Q: A target glutamate sits on a strand beside two phenylalanines, a charge in an oily patch. How does a nanobody meet it? The target is a DUF2299 domain-containing protein from Sulfolobaceae.

Target: MTLDQEITEWVKELGMKVEKLEGNNFFQIKVTPPLGGPSVAILRPKMEDTYYIFTIVVDIDVETQLKVLRQIMLDLMRMNVEFFLTPQGKPDKLHLARLVFADGLTKNQMLENLTLVKNAAYLAITWLKNGEDLQ

Starting nanobody: QVQLVESGGGLVQAGGSLRLSCAASGSDGGFQITGWYRQAPGKQRELVATILSMGRTYYADSVKGRFTISRDNAKNTVYLQMNSLKPEDTAVYYCRHLLADGTRVSDYWGQGTQVTVSS

Computed backbone of the complex, before any changes:
């Protein structure tokens, strides 16, 4: 069984919904936690790659949410995730990601990385809702 | 698109040091995974070190403690400082720039630079 297949089985065993993603990656699935929350994309770009990208994209509006976005980014700097805004100039998406290496990867480590990315997305979404309320 | 220009390779005595550079042009936003790979004759290309958009790094076990990957954002350049070089480090070193924008991934490679470590 390949690690791609093992990851797919692990997320199913954890009760997550698995959906096929469209894209240009050798392996790409979307996983949704059973209790709800943002879905996480799990990608392996090329067959020879030795890592996965775990990622979530959150919609933003930089013109109306600048103060909130600054607070989100300050808080995210304390978390163990990569984050960035796209497109350059007038961003409308916040990306949250972890690079997860395949060598020695366990089910628990996979879940830890999914949880880190999901928690970062929850933090961002919560701030975006709170900033909307304070307007 | 992104173009990558590598430099800094050469011939060095065992125990010596080299610094490789990978200058990127035309880079856009996105989750950046920049890495150095190496390929010795007759062997598969292997990952040596990776640096992510926010500076997190990863190293292959064979180079930990000896190699350091870093980035100068102002110059859009990634470096590989290679110390305590061994003959086993002899290879062509390639820079790879992977940009992930959601599920869309763009993959760029440099031309390679030769590193030769003599005993």
């Amino acid at each position: 069984m390949t690690l791609d297949q093992e990851i797919t089985e692990w997320v199913k065993e954890l009760g997550m919904k698995v959906e096929k993603l469209e894209g240009n990656n050798f392996f790409q699935i979307k996983v949704t936690p059973p209790l709800g929350g943002p879905s996480v994309a799990i990608l392996r770009p090329k067959m020879e790659d030795t890592y996965y990208i775990f990622t979530i994209v959150v919609d933003i509006d930089v013109e109306t949410q600048l103060k909130v976005l600054r607070q989100i980014m300050l808080d995210l700097m304390r978390m163990n995730v990569e984050f960035f805004l796209t497109p350059q100039g007038k961003p409308d998406k916040l990306h949250l990601a972890r690079l997860v290496f395949a060598d020695g990867l366990t089910k628990n480590q996979m879940l830890e990385n999914l949880t880190l990315v999901k928690n970062a997305a929850y933090l961002a979404i919560t701030w975006l809702k709170n900033g909307e309320d304070l307007q | 698109q992104v173009q990558l220009v590598e430099s800094g390779g050469g011939l060095v005595q065992a125990g010596g040091s080299l610094r490789l550079s990978c200058a990127a042009s035309g880079s856009d936003g996105g989750f950046q995974i920049t890495g150095w790979y190496r390929q010795a004759p007759g062997k598969q290309r292997e990952l040596v070190a990776t640096i992510l958009s926010m500076g997190r790094t990863y190293y292959a076990d064979s180079v930990k403690g000896r190699f350091t990957i870093s980035r100068d954002n102002a110059k859009n350049t990634v470096y590989l400082q290679m110390n305590s070089l061994k003959p086993e480090d002899t290879a062509v070193y390639y820079c790879r720039h992977l940009l992930a924008d959601g599920t869309r991934v763009s993959d760029y490679w440099g031309q390679g630079t030769q590193v030769t470590v003599s005993s």

A: With each chain numbered sequentially, that residue is the target's Glu82, and the nanobody's CDR1 and CDR2 gather around it. CDR3 reaches toward the target's Pro45, Asp49 and Tyr51. All structures and outcomes here are computed, so real binding may differ. Each round alters the template, the best nanobody so far.

Q: Does M54Y, in CDR2, increase predicted binding, decrease it or leave it unchanged?

A: It decreases it sharply. Met54 packs against the target's Glu82 and Phe83, and its backbone hydrogen-bonds to Glu82. Tyrosine keeps that bond and adds one to Phe83's backbone, but stops packing on Glu82. A rigid ring may fit less well than a flexible chain.

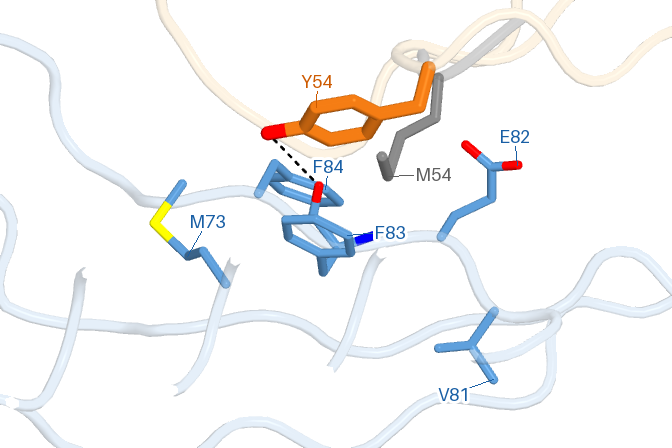
M54Y near the target's Glu82 and Phe83, with the old side chain gray, the new one orange and target residues blue. Throughout, dashed lines are the polar contacts of just the one model drawn; the discussion ignores those that don't recur across predictions.

Q: Is pairing G30D in CDR1 with L52K in CDR2 neutral?

A: No, it is predicted to be very detrimental. Gly30 only grazes the target's Phe84 and Thr86, while Leu52 rests on its Glu82 and Leu99. The variant has no reliable pose. Burying a new charge could be costly, but neither substitution can be singled out.

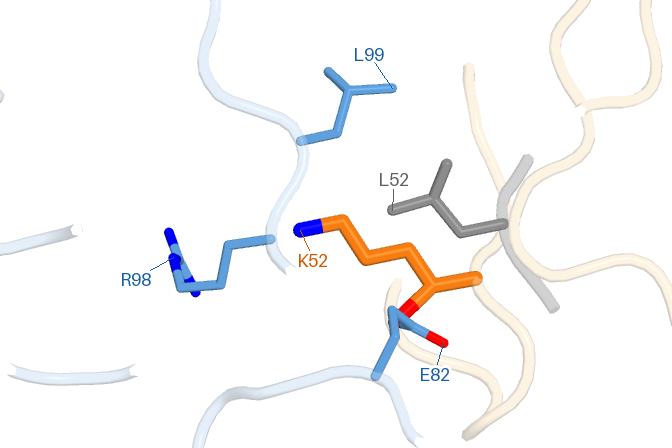
L52K with the target's Glu82, Arg98 and Leu99.

Q: Are I33M, in CDR1, and M54N together harmful or helpful?

A: Very harmful, the prediction says. Met33 keeps isoleucine's contacts with the target's Tyr51 and Leu99 but loses Ile53. Asn54 gives up Phe83 and the bond to Glu82, bonding to Val81's backbone instead. The nanobody's Phe31 also loses much of its packing, and a new salt bridge from its Asp101 to the target's Lys93 evidently cannot compensate.

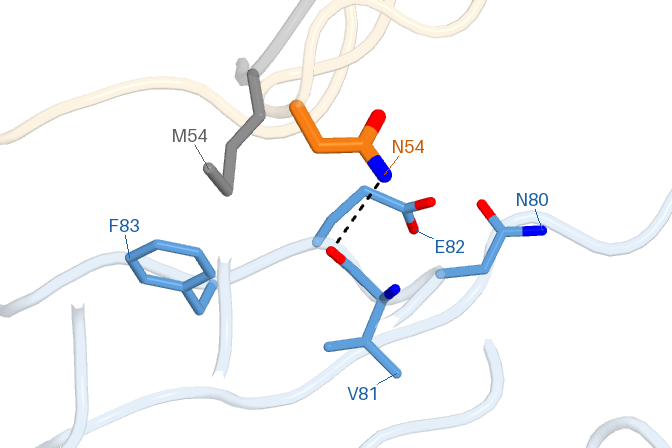
M54N beside the target's Val81, Glu82 and Phe83.

Q: How would you classify F31P, in CDR1?

A: As a large decrease in predicted binding. Phe31 lies against the target's Ile53, Glu82, Phe84 and Ala97. Proline makes no lasting contact, and the nanobody's Ile33 slips off Tyr51 and Ile53. Proline probably lacks the reach, and may distort the loop.

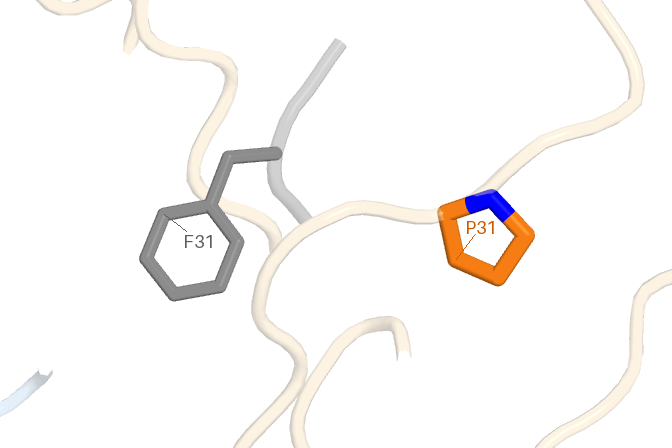
F31P, with the old binder laid onto the new pose and no target residue close enough to draw.

Q: Is R96M, in CDR3, a neutral change?

A: No, predicted binding suffers badly. Arg96 forms a salt bridge with the target's Asp49 and a hydrogen bond with Tyr51. Methionine is long but uncharged, and no dependable pose emerges, suggesting that this polar link anchors the loop.

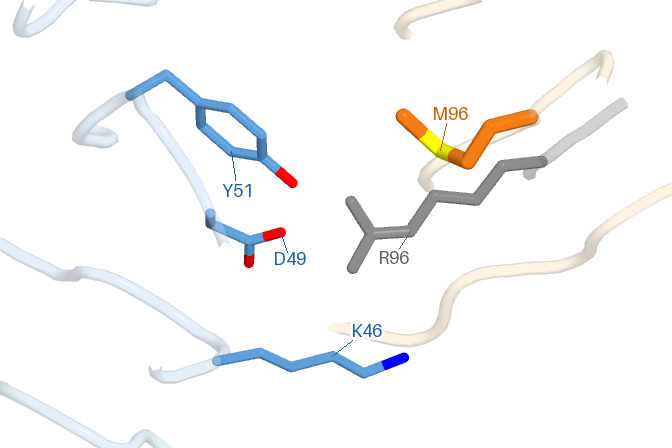
R96M near the target's Lys46, Asp49 and Tyr51.

Q: Does G102Q, in CDR3, hurt or help?

A: Neither, by prediction. Gly102 merely brushes the target, whereas glutamine packs on its Leu21 and Ala41 and makes a backbone hydrogen bond to Gln28. However, the nanobody's Thr103 and Val105 lose backbone bonds to Asn25 and Asn24. Gains and losses seem to cancel, and glycine stays.

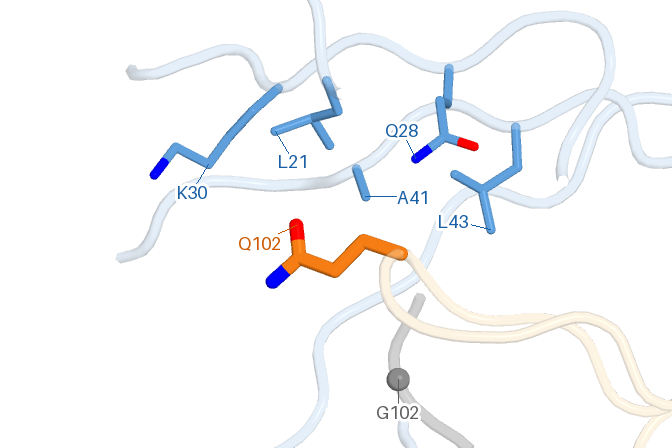
G102Q, with the old binder laid onto the new pose, near the target's Leu21, Gln28 and Ala41.

Q: Which way does R56Y, in CDR2, move binding?

A: Far down, in the prediction. Arg56 hydrogen-bonds to the target's Asn80, though it sits near the like-charged Arg98. Tyrosine loses the bond and only skims Glu82. Arginine's polar reach seems worth the repulsion.

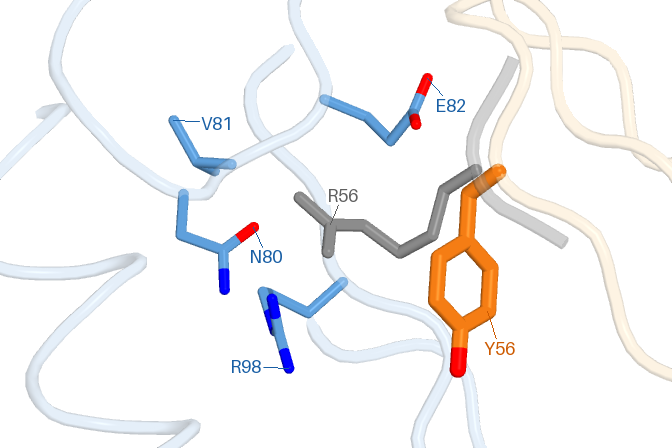
R56Y near the target's Asn80, Glu82 and Arg98.

Q: Is V105A, in CDR3, neutral?

A: Yes, it is expected to be. Alanine gives up valine's packing on the target's Pro45 but keeps the backbone bond to Asn24, which the nanobody's Thr103 now also bonds to. The backbone may matter more than the side chain here. The template keeps valine.

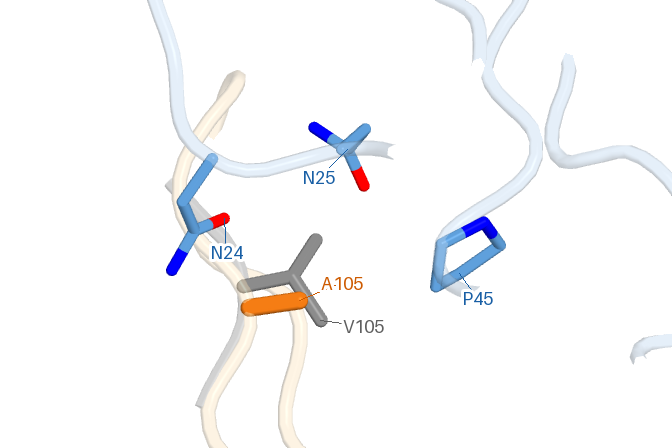
V105A beside the target's Asn24, Asn25 and Pro45.

Q: Is R96H harmful or helpful?

A: Predicted to be very harmful. Arginine's links to the target's Asp49 and Tyr51 give way to an uncertain pose. Histidine is shorter and mostly uncharged, so, like methionine, it presumably cannot supply the salt bridge.

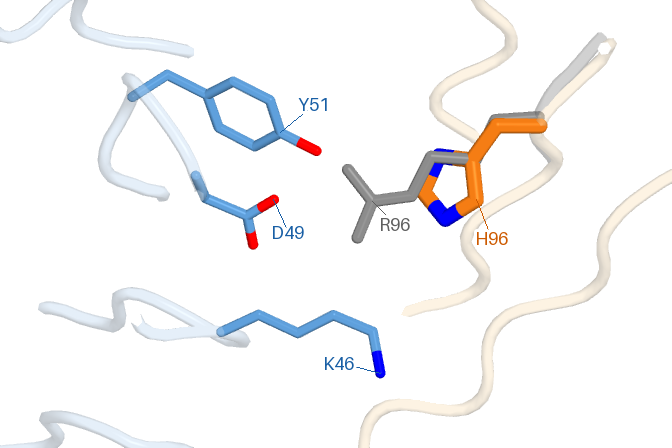
R96H with the target's Lys46, Asp49 and Tyr51.

Q: Where does D101Y, in CDR3, leave binding?

A: About unchanged, as modelled. Aspartate's hydrogen bond to the target's His95 is exchanged for tyrosine packing on Thr86. The trade looks even, and is not kept.

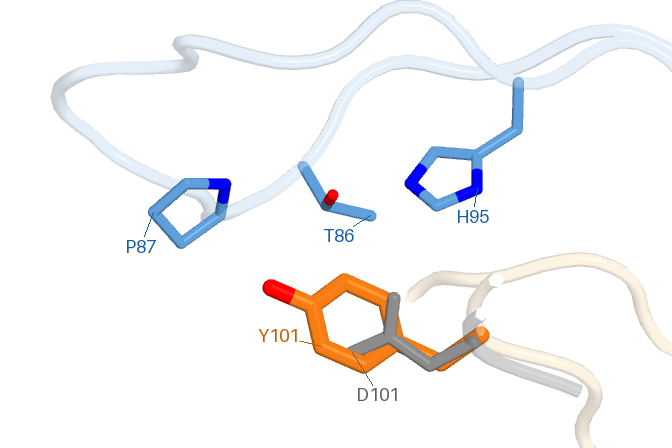
D101Y near the target's Thr86 and His95.

Q: Is F31L combined with R56Y neutral?

A: No, it is computed to be detrimental. Leu31 holds the target's Glu82 and Phe84 but not Ile53 or Ala97, and Tyr56 again loses the Asn80 bond. The drop is smaller than with R56Y alone, so leucine may be tolerable. The template remains the starting design.

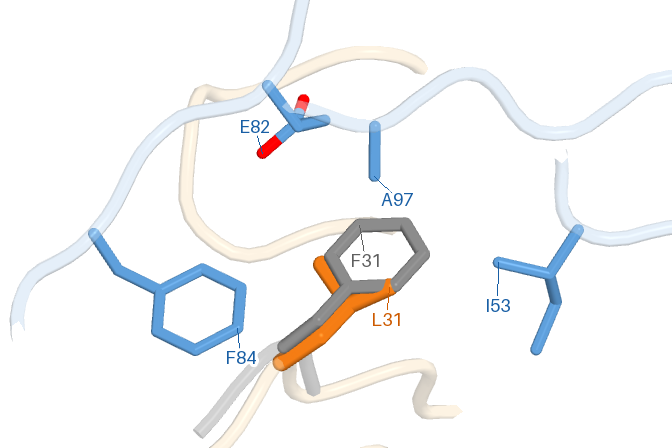
F31L near the target's Ile53, Glu82, Phe84 and Ala97.

Q: Does F31I with A100L, in CDR3, harm or help?

A: It is predicted to help, and becomes the template. Ile31 keeps the target's Glu82 and Ala97, trading Ile53 and Phe84 for Phe83, His95 and Leu96. Ala100 lightly touches Ile53 and Phe84; leucine lightly touches Leu43, Ile53, Thr55 and Ala97. The nanobody's Ile33 and Arg96 lose contact with Tyr51. The pair may fit this largely hydrophobic surface better, but neither earns the credit alone.

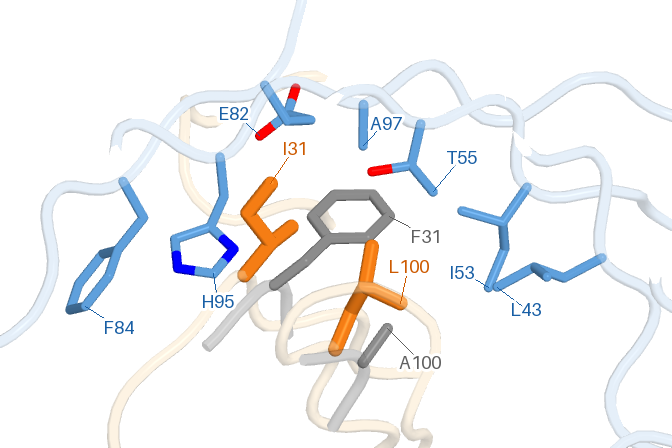
F31I and A100L among the target's Ile53, Thr55, Glu82, His95 and Ala97.

Q: How would you classify D101R on that template?

A: Predicted binding increases, and arginine is carried forward. Asp101 now hardly reaches the target's His95, while arginine packs on Thr86. Tyrosine reached Thr86 on the earlier template without benefit, so that contact alone does not explain the gain.

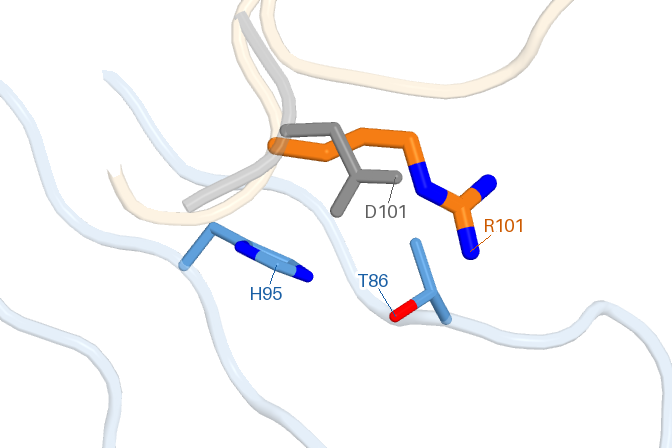
D101R beside the target's Thr86 and His95.

Q: Is D107N, in CDR3, neutral?

A: Yes, by prediction. Aspartate only grazes the target's Lys46, whereas asparagine packs against it, and the nanobody's Arg96 regains its bond to Tyr51. The negative charge appears dispensable, but with no clear gain, aspartate stays.

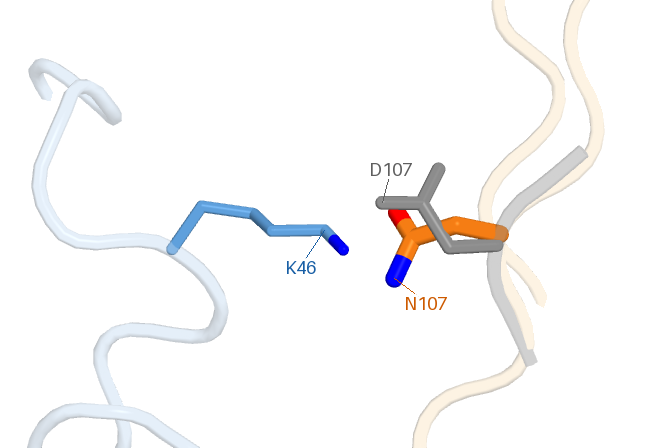
D107N next to the target's Lys46.

Q: Is M54L harmful or helpful?

A: Neither, as computed, so methionine stays. Leucine preserves the backbone bond to the target's Glu82 and the packing on Glu82 and Phe83, and adds Met77. Unlike tyrosine or asparagine, it covers both of methionine's partners, which may explain the tolerance.

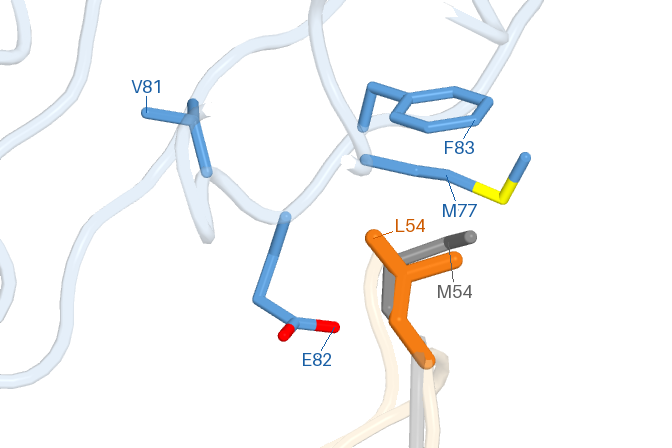
M54L among the target's Met77, Glu82 and Phe83.

Q: Which design is best overall?

A: The one carrying F31I, A100L and D101R. It is predicted to bind far better than the start, with a confidently modelled interface.

Final nanobody: QVQLVESGGGLVQAGGSLRLSCAASGSDGGIQITGWYRQAPGKQRELVATILSMGRTYYADSVKGRFTISRDNAKNTVYLQMNSLKPEDTAVYYCRHLLLRGTRVSDYWGQGTQVTVSS

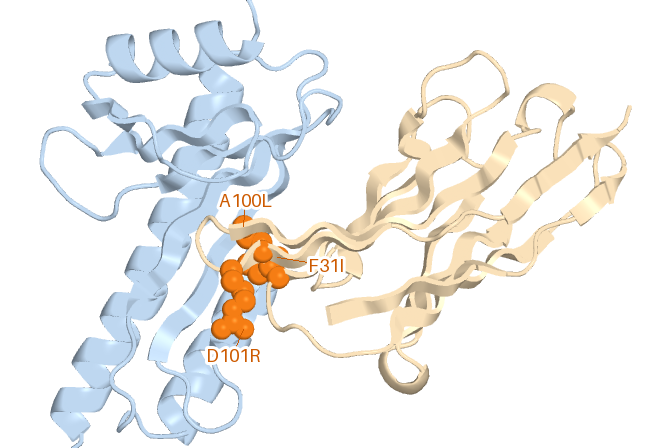
The final complex, with the target pale blue, the binder pale orange and side chains that differ from the start as orange spheres.

Q: What does this target want from a binder?

A: The predictions favor hydrophobic side chains around the target's Glu82 and Phe83: isoleucine at binder position 31, together with leucine at 100, and methionine or leucine at 54. The binder's Ile33 and Leu52 cover the target's Leu99, and its Leu47 and Tyr58 cover Phe101, though none was varied alone.

They also favor arginine at binder position 96 for the target's Asp49, at 56 for Asn80 and, in the final model, a salt bridge to Glu82, and at 101 against Thr86. Binder positions 102, 105 and 107 tolerate the changes tried.

They argue against proline at 31, tyrosine at 54 or 56, and losing the positive charge at 96, and against the pairs G30D with L52K and I33M with M54N.